Side-chain preferences of a minibinder against a Nitrosomonas DUF2796 protein

A glutamate on a target helix, faced in the starting design by a tyrosine, a lysine and another glutamate, is the most distinctive residue of this site. The target was a DUF2796 domain-containing protein from an unclassified Nitrosomonas, possibly a single domain of it, and the binder was a 65-residue helical minibinder. All structures and binding effects described here were computed, and none was measured in a laboratory.

Target sequence: MYRKSIMTGWLLFFAASSCGAIASAEHPMHEPHVHGIAVLNIVLEKNEVHLTLESPAMNLLGFEHAPVTDEQKAVFRITQQTLTEATGLFTFPGANCQLQSSDIQMLEKQTHSDHDDHGHASEHADIHANYRFNCSQIQQLNDITTHLFAVFPGIQQIKAQWITSRSQGMKTLTPATNSLTIK

Starting design: MDAYEEFKEESKKAKTPEELAEVLLRVGRKYGLSDRAQNLLYRAVMKIQLFPGFEEALKKKREAQ

In silico complex, binder last:
Amino acid sequence: MYRKSIMTGWLLFFAASSCGAIASAEHPMHEPHVHGIAVLNIVLEKNEVHLTLESPAMNLLGFEHAPVTDEQKAVFRITQQTLTEATGLFTFPGANCQLQSSDIQMLEKQTHSDHDDHGHASEHADIHANYRFNCSQIQQLNDITTHLFAVFPGIQQIKAQWITSRSQGMKTLTPATNSLTIK
Amino acid sequence: MDAYEEFKEESKKAKTPEELAEVLLRVGRKYGLSDRAQNLLYRAVMKIQLFPGFEEALKKKREAQ
């Protein structure tokens, strides 16, 4: 029952950390620290669509530190609220999807040292957004469309990866080609 | 109440692109938002529900200030 789901590596890392199965995370490779590029991971399982967005903060905020000026604070708050609501950021035609949860990590701090205080999150300059949708008609889902380019013009490309029980694939999304086909 | 929620609620009452631009400018003045932050607020709240003619209406109102 769990065996097929367990082969979904990224979610298992998260679940395994609560079970203590995985001691270390995957080390840095081509991380989404390239300005203008974001990463979107999509997992379809049963009636759920799980999406994880990882982006340099520059793409979403226009800066990569804790907000200081009143303008930066306003942009930070609006961005956080936009990501948290998620309504209209993704479209799942025909699948009848409802957002079940969102978890937004603004200015994510990813350090190997315990010397860093919690206040160093702004120095990493990444934003992570995690979503879970329940889709009562998931069998009708053929396409996923993102509207992130329209909301955040600092994103120029999204490296999307998707996994279902039947298949997996990748696509580089752009403002002109903002949909991917799940087969 | 903050700028996001206020614009979200007030934008539902706008029936024309001119009315929507007025709502955005009013919220922007109330919360001290730059044009950049106002533009983000519009995109963030409206997302795929774009309003034809809004950009031109907003431009005209900003030029009239």
């Amino acid at each position: 029952m769990y065996r097929k789901s367990i082969m979904t590596g990224w979610l298992l890392f998260f679940a395994a950390s609560s079970c203590g199965a995985i001691a270390s995370a995957e080390h840095p490779m081509h991380e989404p620290h390239v300005h203008g590029i974001a990463v979107l991971n999509i997992v379809l399982e049963k009636n759920e669509v799980h999406l994880t967005l990882e982006s340099p903060a520059m793409n979403l905020l226009g800066f990569e530190h804790a907000p200081v000026t009143d303008e930066q604070k306003a942009v930070f708050r609006i961005t956080q609220q936009t990501l948290t609501e998620a309504t209209g950021l993704f479209t799942f035609p025909g699948a009848n999807c409802q957002l079940q949860s969102s978890d937004i990590q603004m200015l994510e701090k990813q350090t190997h040292s315990d010397h860093d205080d919690h206040g160093h999150a702004s120095e990493h300059a990444d934003i992570h957004a995690n979503y879970r949708f329940n889709c009562s008609q998931i069998q009708q889902l053929n396409d996923i469309t993102t509207h992130l380019f329209a909301v955040f013009p600092g994103i120029q490309q999204i490296k999307a990866q998707w996994i279902t029980s039947r298949s997996q694939g990748m696509k580089t999304l752009t403002p002109a080609t903002n949909s991917l086909t799940i087969k | 109440m903050d700028a996001y929620e206020e614009f979200k609620e007030e934008s539902k009452k706008a029936k024309t692109p001119e009315e929507l631009a007025e709502v955005l400018l009013r919220v922007g003045r109330k919360y001290g938002l730059s044009d950049r932050a106002q533009n983000l607020l519009y995109r963030a709240v409206m997302k795929i529900q774009l309003f034809p003619g809004f950009e031109e209406a907003l431009k005209k109102k900003r030029e009239a200030q």

The binder's first helix lay against that glutamate, Glu85, while its third ran along the target from Glu71 to Thr82. Each candidate was made from the best design so far and compared with it.

The first candidate combined Arg36 to Val with Lys47 to Met and was a much poorer predicted binder. Arg36 had formed a salt bridge with the target's Glu71 and a hydrogen bond to its Leu61 backbone, while Lys47 had bonded to the Thr87 backbone. Neither new side chain could make such bonds, and no reliable pose emerged.

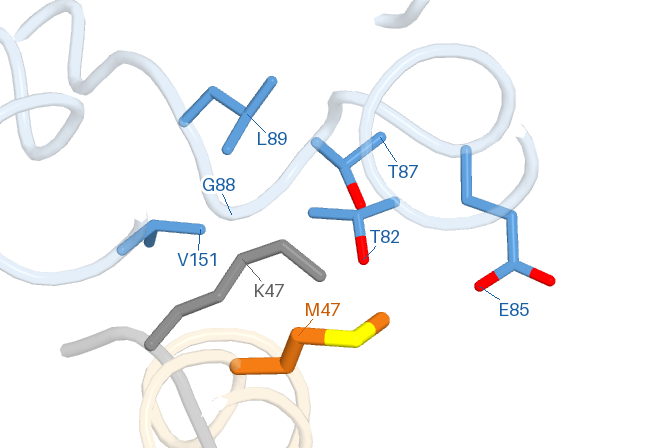
Lys47 to Met near target Thr87, Gly88 and Leu89, with the old side chain gray, the new one orange and target residues blue, as in all close-ups. The close-ups each come from a single predicted structure, whose polar contacts are dashed; the discussion ignores those that don't recur across predictions.

Tyr4 to Glu was expected to hurt binding. This first-helix tyrosine had rested against the target's Gln81, Thr82 and Glu85, hydrogen-bonding to the last. Losing the ring and placing a negative charge beside Glu85 probably both contributed, although the complex was too uncertain to show it.

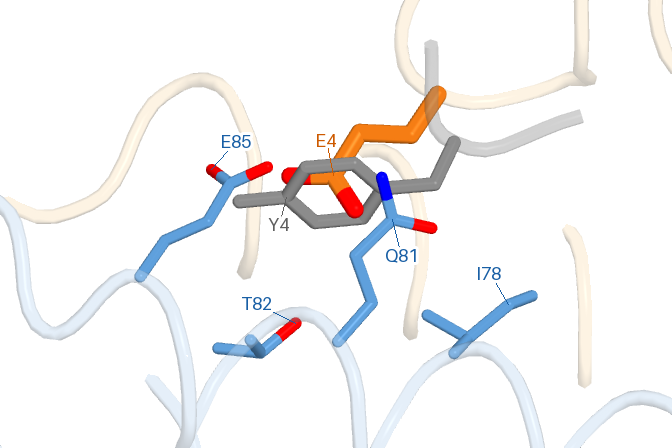
Tyr4 to Glu with target Ile78, Gln81, Thr82 and Glu85.

With Lys8 to Leu and Ala44 to Gln, computed binding went down sharply. Leucine could not maintain the salt bridge from Lys8 to the target's Glu85, and glutamine may have been too large where Ala44 had met the target's Thr82. The placement became unreliable, and either mutation could have been responsible.

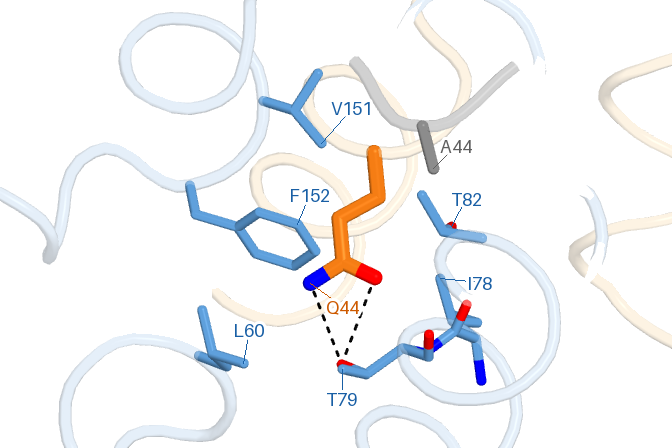
Ala44 to Gln with target residues including Ile78, Thr79 and Thr82.

Ala37 to Pro together with Arg43 to Glu was predicted to be severely damaging. Ala37 had only grazed the target's Val75 and Ile78, but proline could have distorted the third helix. Arg43 had lain against the target's Val151 and Pro153 and donated a hydrogen bond to the Val151 backbone, which glutamate could not do.

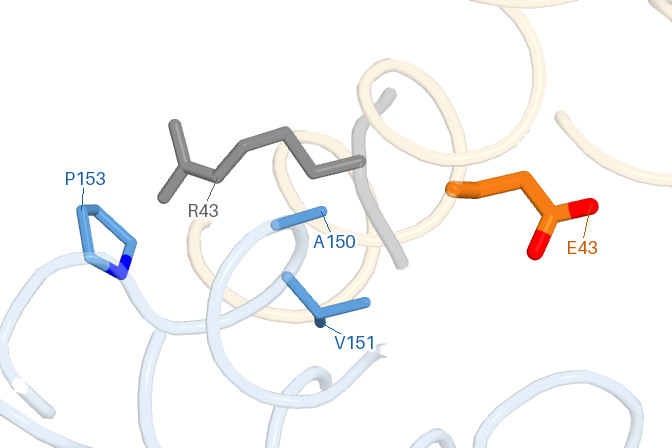
Arg43 to Glu, overlaid on the earlier pose, with target Ala150, Val151 and Pro153.

Pairing Arg36 to Leu with Arg43 to Gln was predicted to diminish binding greatly, and gave no dependable pose. Leucine offered nothing polar to the target's Glu71 or Leu61 backbone. Glutamine could still donate hydrogen bonds, but perhaps lacked the reach of Arg43 toward the target's Val151.

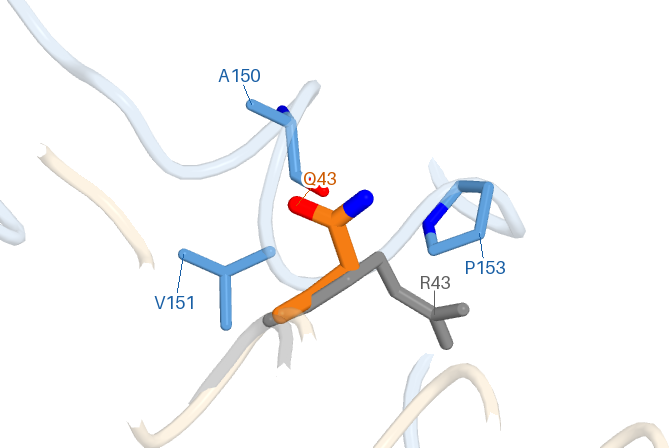
Arg43 to Gln with target Ala150, Val151 and Pro153.

The candidate carrying Arg36 to Gln and Leu41 to Glu was a far poorer predicted binder. Glutamine had no charge to pair with the target's Glu71, while glutamate put a charge where Leu41 had made hydrophobic contact with the target's Ile78. Their effects could not be separated.

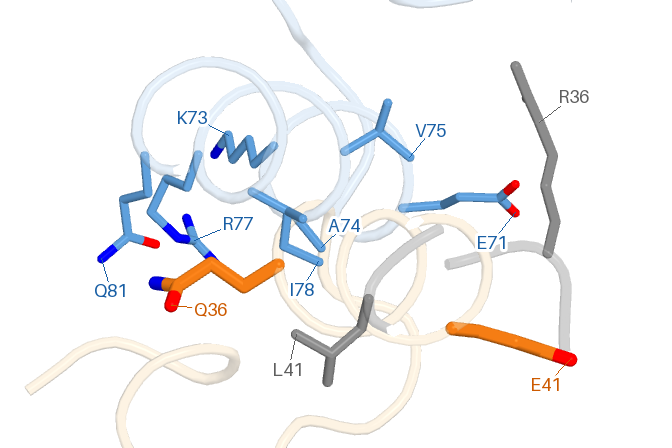
Arg36 to Gln and Leu41 to Glu, overlaid on the earlier pose, with target residues including Glu71 and Ile78.

For Leu41 to Val alone, computed binding went down steeply, and the binder could not be placed with confidence. Valine is also hydrophobic, but shorter, branched nearer the backbone and less suited to helices. Contact with the target's Ile78 therefore seemed to depend on length and shape as well as nonpolar character.

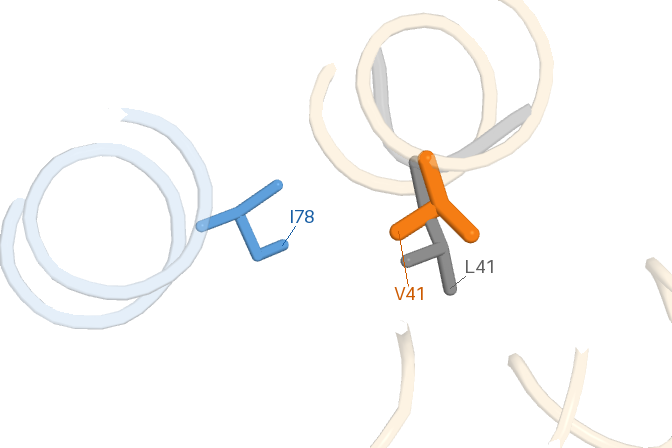
Leu41 to Val with target Ile78.

Ala37 to Tyr with Lys47 to Asn was expected to hurt badly. A bulky ring may not have fitted beside the target's Val75 and Ile78, and asparagine may have fallen short of the Thr87 to Leu89 stretch that Lys47 had touched. No trustworthy structure was available to distinguish these explanations.

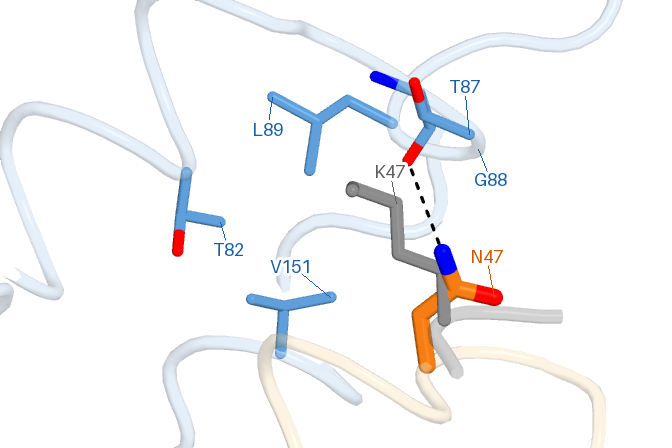
Lys47 to Asn with target residues including Thr87, Gly88 and Leu89.

Leu40 to Lys and Met46 to Arg were together predicted to boost binding, and this candidate became the best design so far. Leu40, on the third helix, had nestled against the target's Val75, Ile78 and Phe152. Lysine kept only the Val75 contact, but added hydrogen bonds to the target's Leu60 backbone and Thr79, suggesting that a long chain with a polar tip could exploit groups that leucine left unused. Position 46, on the fourth helix, made no steady contact before or after, and Arg43 lost its hold on the target's Val151. Neither mutation was tested alone.

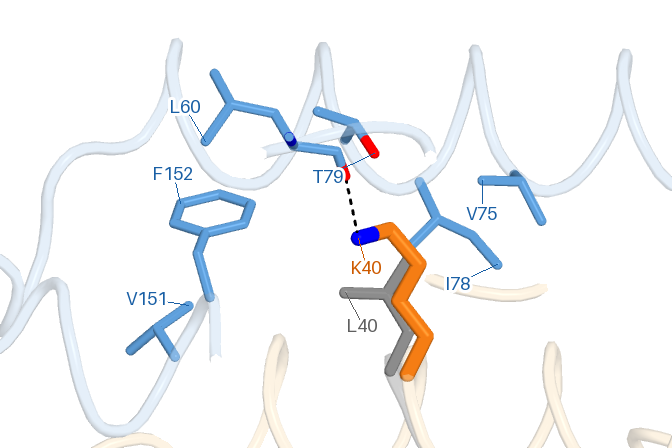
Leu40 to Lys with target residues including Leu60, Val75, Thr79 and Phe152.

Lys61 to Ala was predicted to be advantageous and was also carried forward. Neither side chain at this fifth-helix position engaged the target, so any effect was presumably indirect. Elsewhere, the binder's Ser34 and Arg36 settled against Glu71 and Arg43 regained contact with Val151, while Lys47 let go of the target's Thr87 to Leu89 stretch.

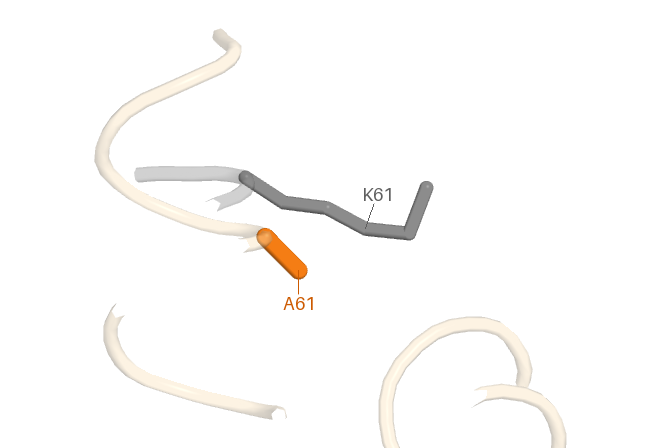
Lys61 to Ala, with no target residue close enough to be drawn.

When Ser34 to Ala was combined with Arg43 to Met, computed binding fell a long way and the pose became doubtful. Alanine lacked the hydroxyl of Ser34, a loop residue that had hydrogen-bonded to the target's Glu71. Methionine might have imitated the packing of Arg43 on the target's Val151 and Pro153, but not its charge.

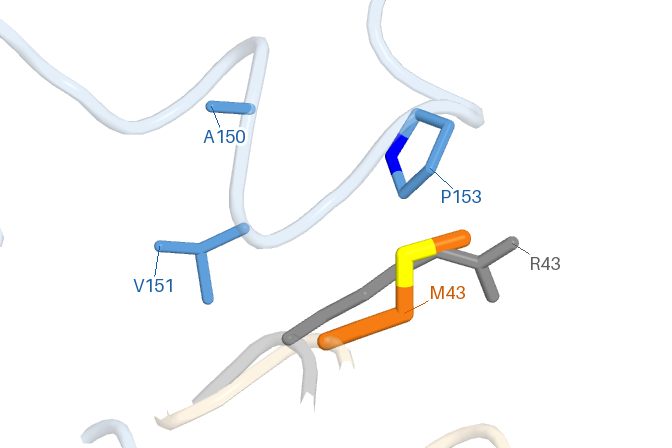
Arg43 to Met with target Ala150, Val151 and Pro153.

Lys8 to His gave a much poorer predicted binder. Histidine, shorter and mostly neutral, lost the salt bridge to the target's Glu85 and found no stable partner. The binder's Ser34 and Arg36 also lost their packing on Glu71, and Arg36 its salt bridge, suggesting that the charge pair at Glu85 helped to seat the whole binder.

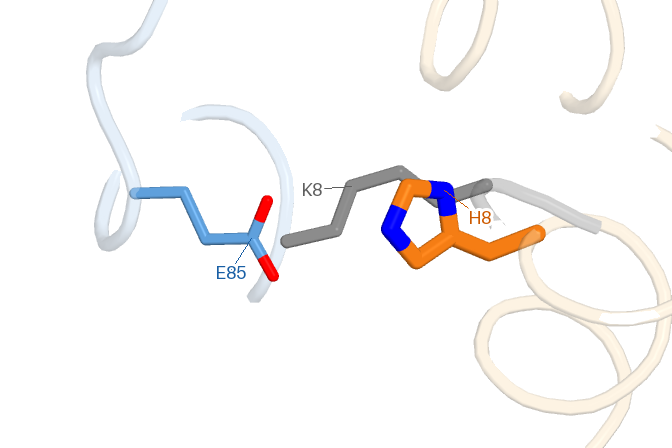
Lys8 to His with target Glu85.

Lys40 to Leu with Ala44 to Arg was predicted to be highly damaging. Restoring leucine removed the hydrogen bond to the target's Leu60 backbone. Since the starting design had accommodated leucine, the failure to find a clear pose may have owed more to arginine crowding the target's Thr82.

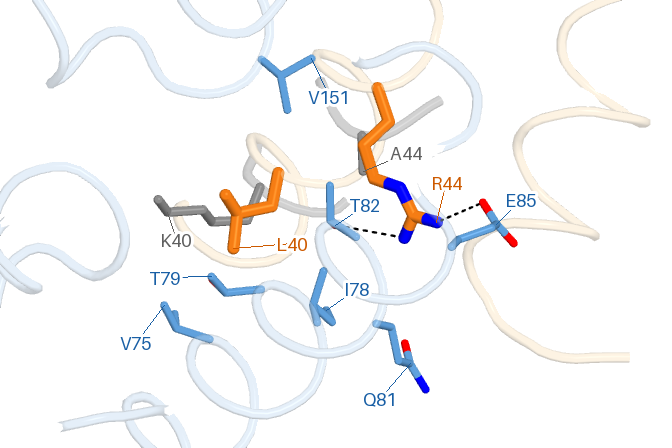
Lys40 to Leu and Ala44 to Arg with target residues including Val75, Ile78 and Thr82.

Tyr4 to Ser plus Arg36 to Met was expected to hurt considerably. Serine was probably too small to cover the target's Gln81, Thr82 and Glu85 as the ring had done. Methionine retained much of arginine's length, but could neither pair with the target's Glu71 nor donate a bond to its Leu61 backbone.

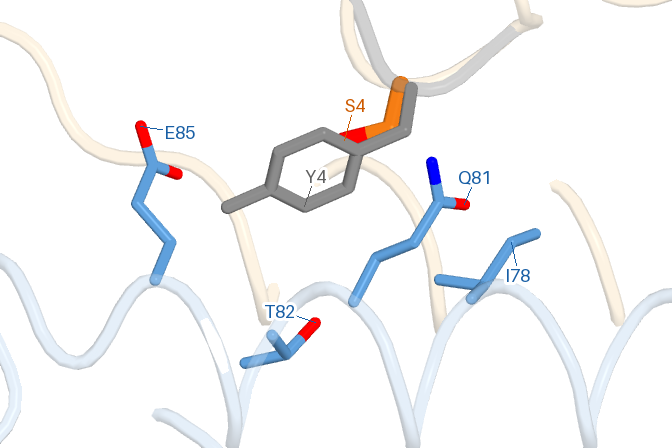
Tyr4 to Ser, overlaid on the earlier pose, with target Ile78, Gln81, Thr82 and Glu85.

Val27 to Ile and Lys47 to Glu produced a better predicted binder, which became the best design so far. Neither position, on the second and fourth helices respectively, touched the target consistently before or after, so contacts did not explain the gain. Lysine at position 47 was evidently dispensable by this stage.

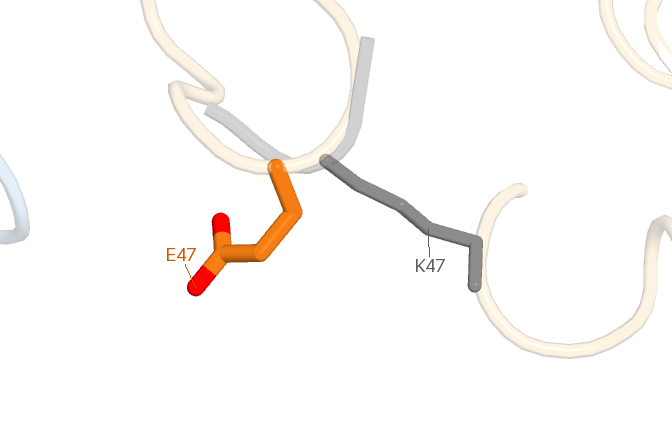
Lys47 to Glu, with no target residue near enough to be shown.

Asp2 to Glu with Leu41 to Arg was predicted to diminish binding drastically. The binder's Asp2 had hydrogen-bonded to the target's Gln81, and its replacement at least kept the charge. Arginine against the hydrophobic Ile78 seemed the likelier cause, given the earlier results at position 41, but the pose was uncertain and the mutations were not separated.

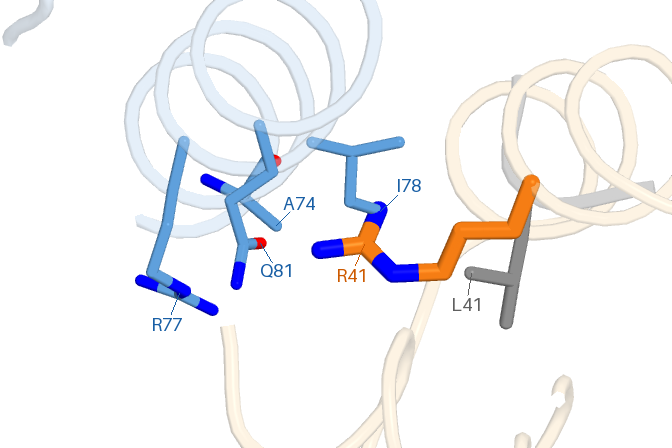
Leu41 to Arg, overlaid on the earlier pose, with target Ala74, Arg77, Ile78 and Gln81.

The best design overall thus carried Val27 to Ile, Leu40 to Lys, Met46 to Arg, Lys47 to Glu and Lys61 to Ala. It was a far better predicted binder than the start, with a confidently modelled interface. In it, the binder's Arg46 lay against the target's Gly88 and His147, and its Gln49 against Ala150.

Final design: MDAYEEFKEESKKAKTPEELAEVLLRIGRKYGLSDRAQNKLYRAVREIQLFPGFEEALKKAREAQ

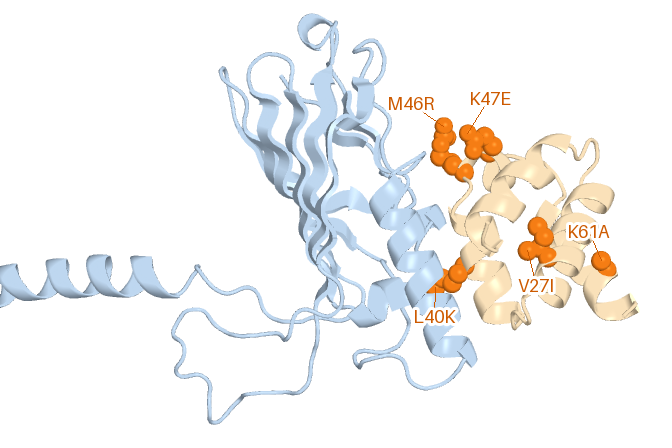
The whole final complex, with the target pale blue, the binder pale orange and side chains that differ from the start as orange spheres.

The predictions favored a binder that met both of the target's helical glutamates with long, positive side chains: Lys8 for Glu85, and Arg36 for Glu71 and the Leu61 backbone. Between these anchors, they favored an aromatic ring at position 4 over the target's Gln81 and Thr82, leucine at 41 against Ile78, and lysine at 40 reaching past Val75 to the Leu60 backbone. Small residues at 37 and 44, Ser34 beside Glu71, and Arg43 over Val151 and Pro153 completed the pattern, although the evidence for these, and for positions 36 and 40, came only from paired mutations. The predictions argued against removing either anchoring charge, putting an acid at position 4, shortening or charging the side chain facing Ile78, and placing bulk or proline where the third helix ran close to the target.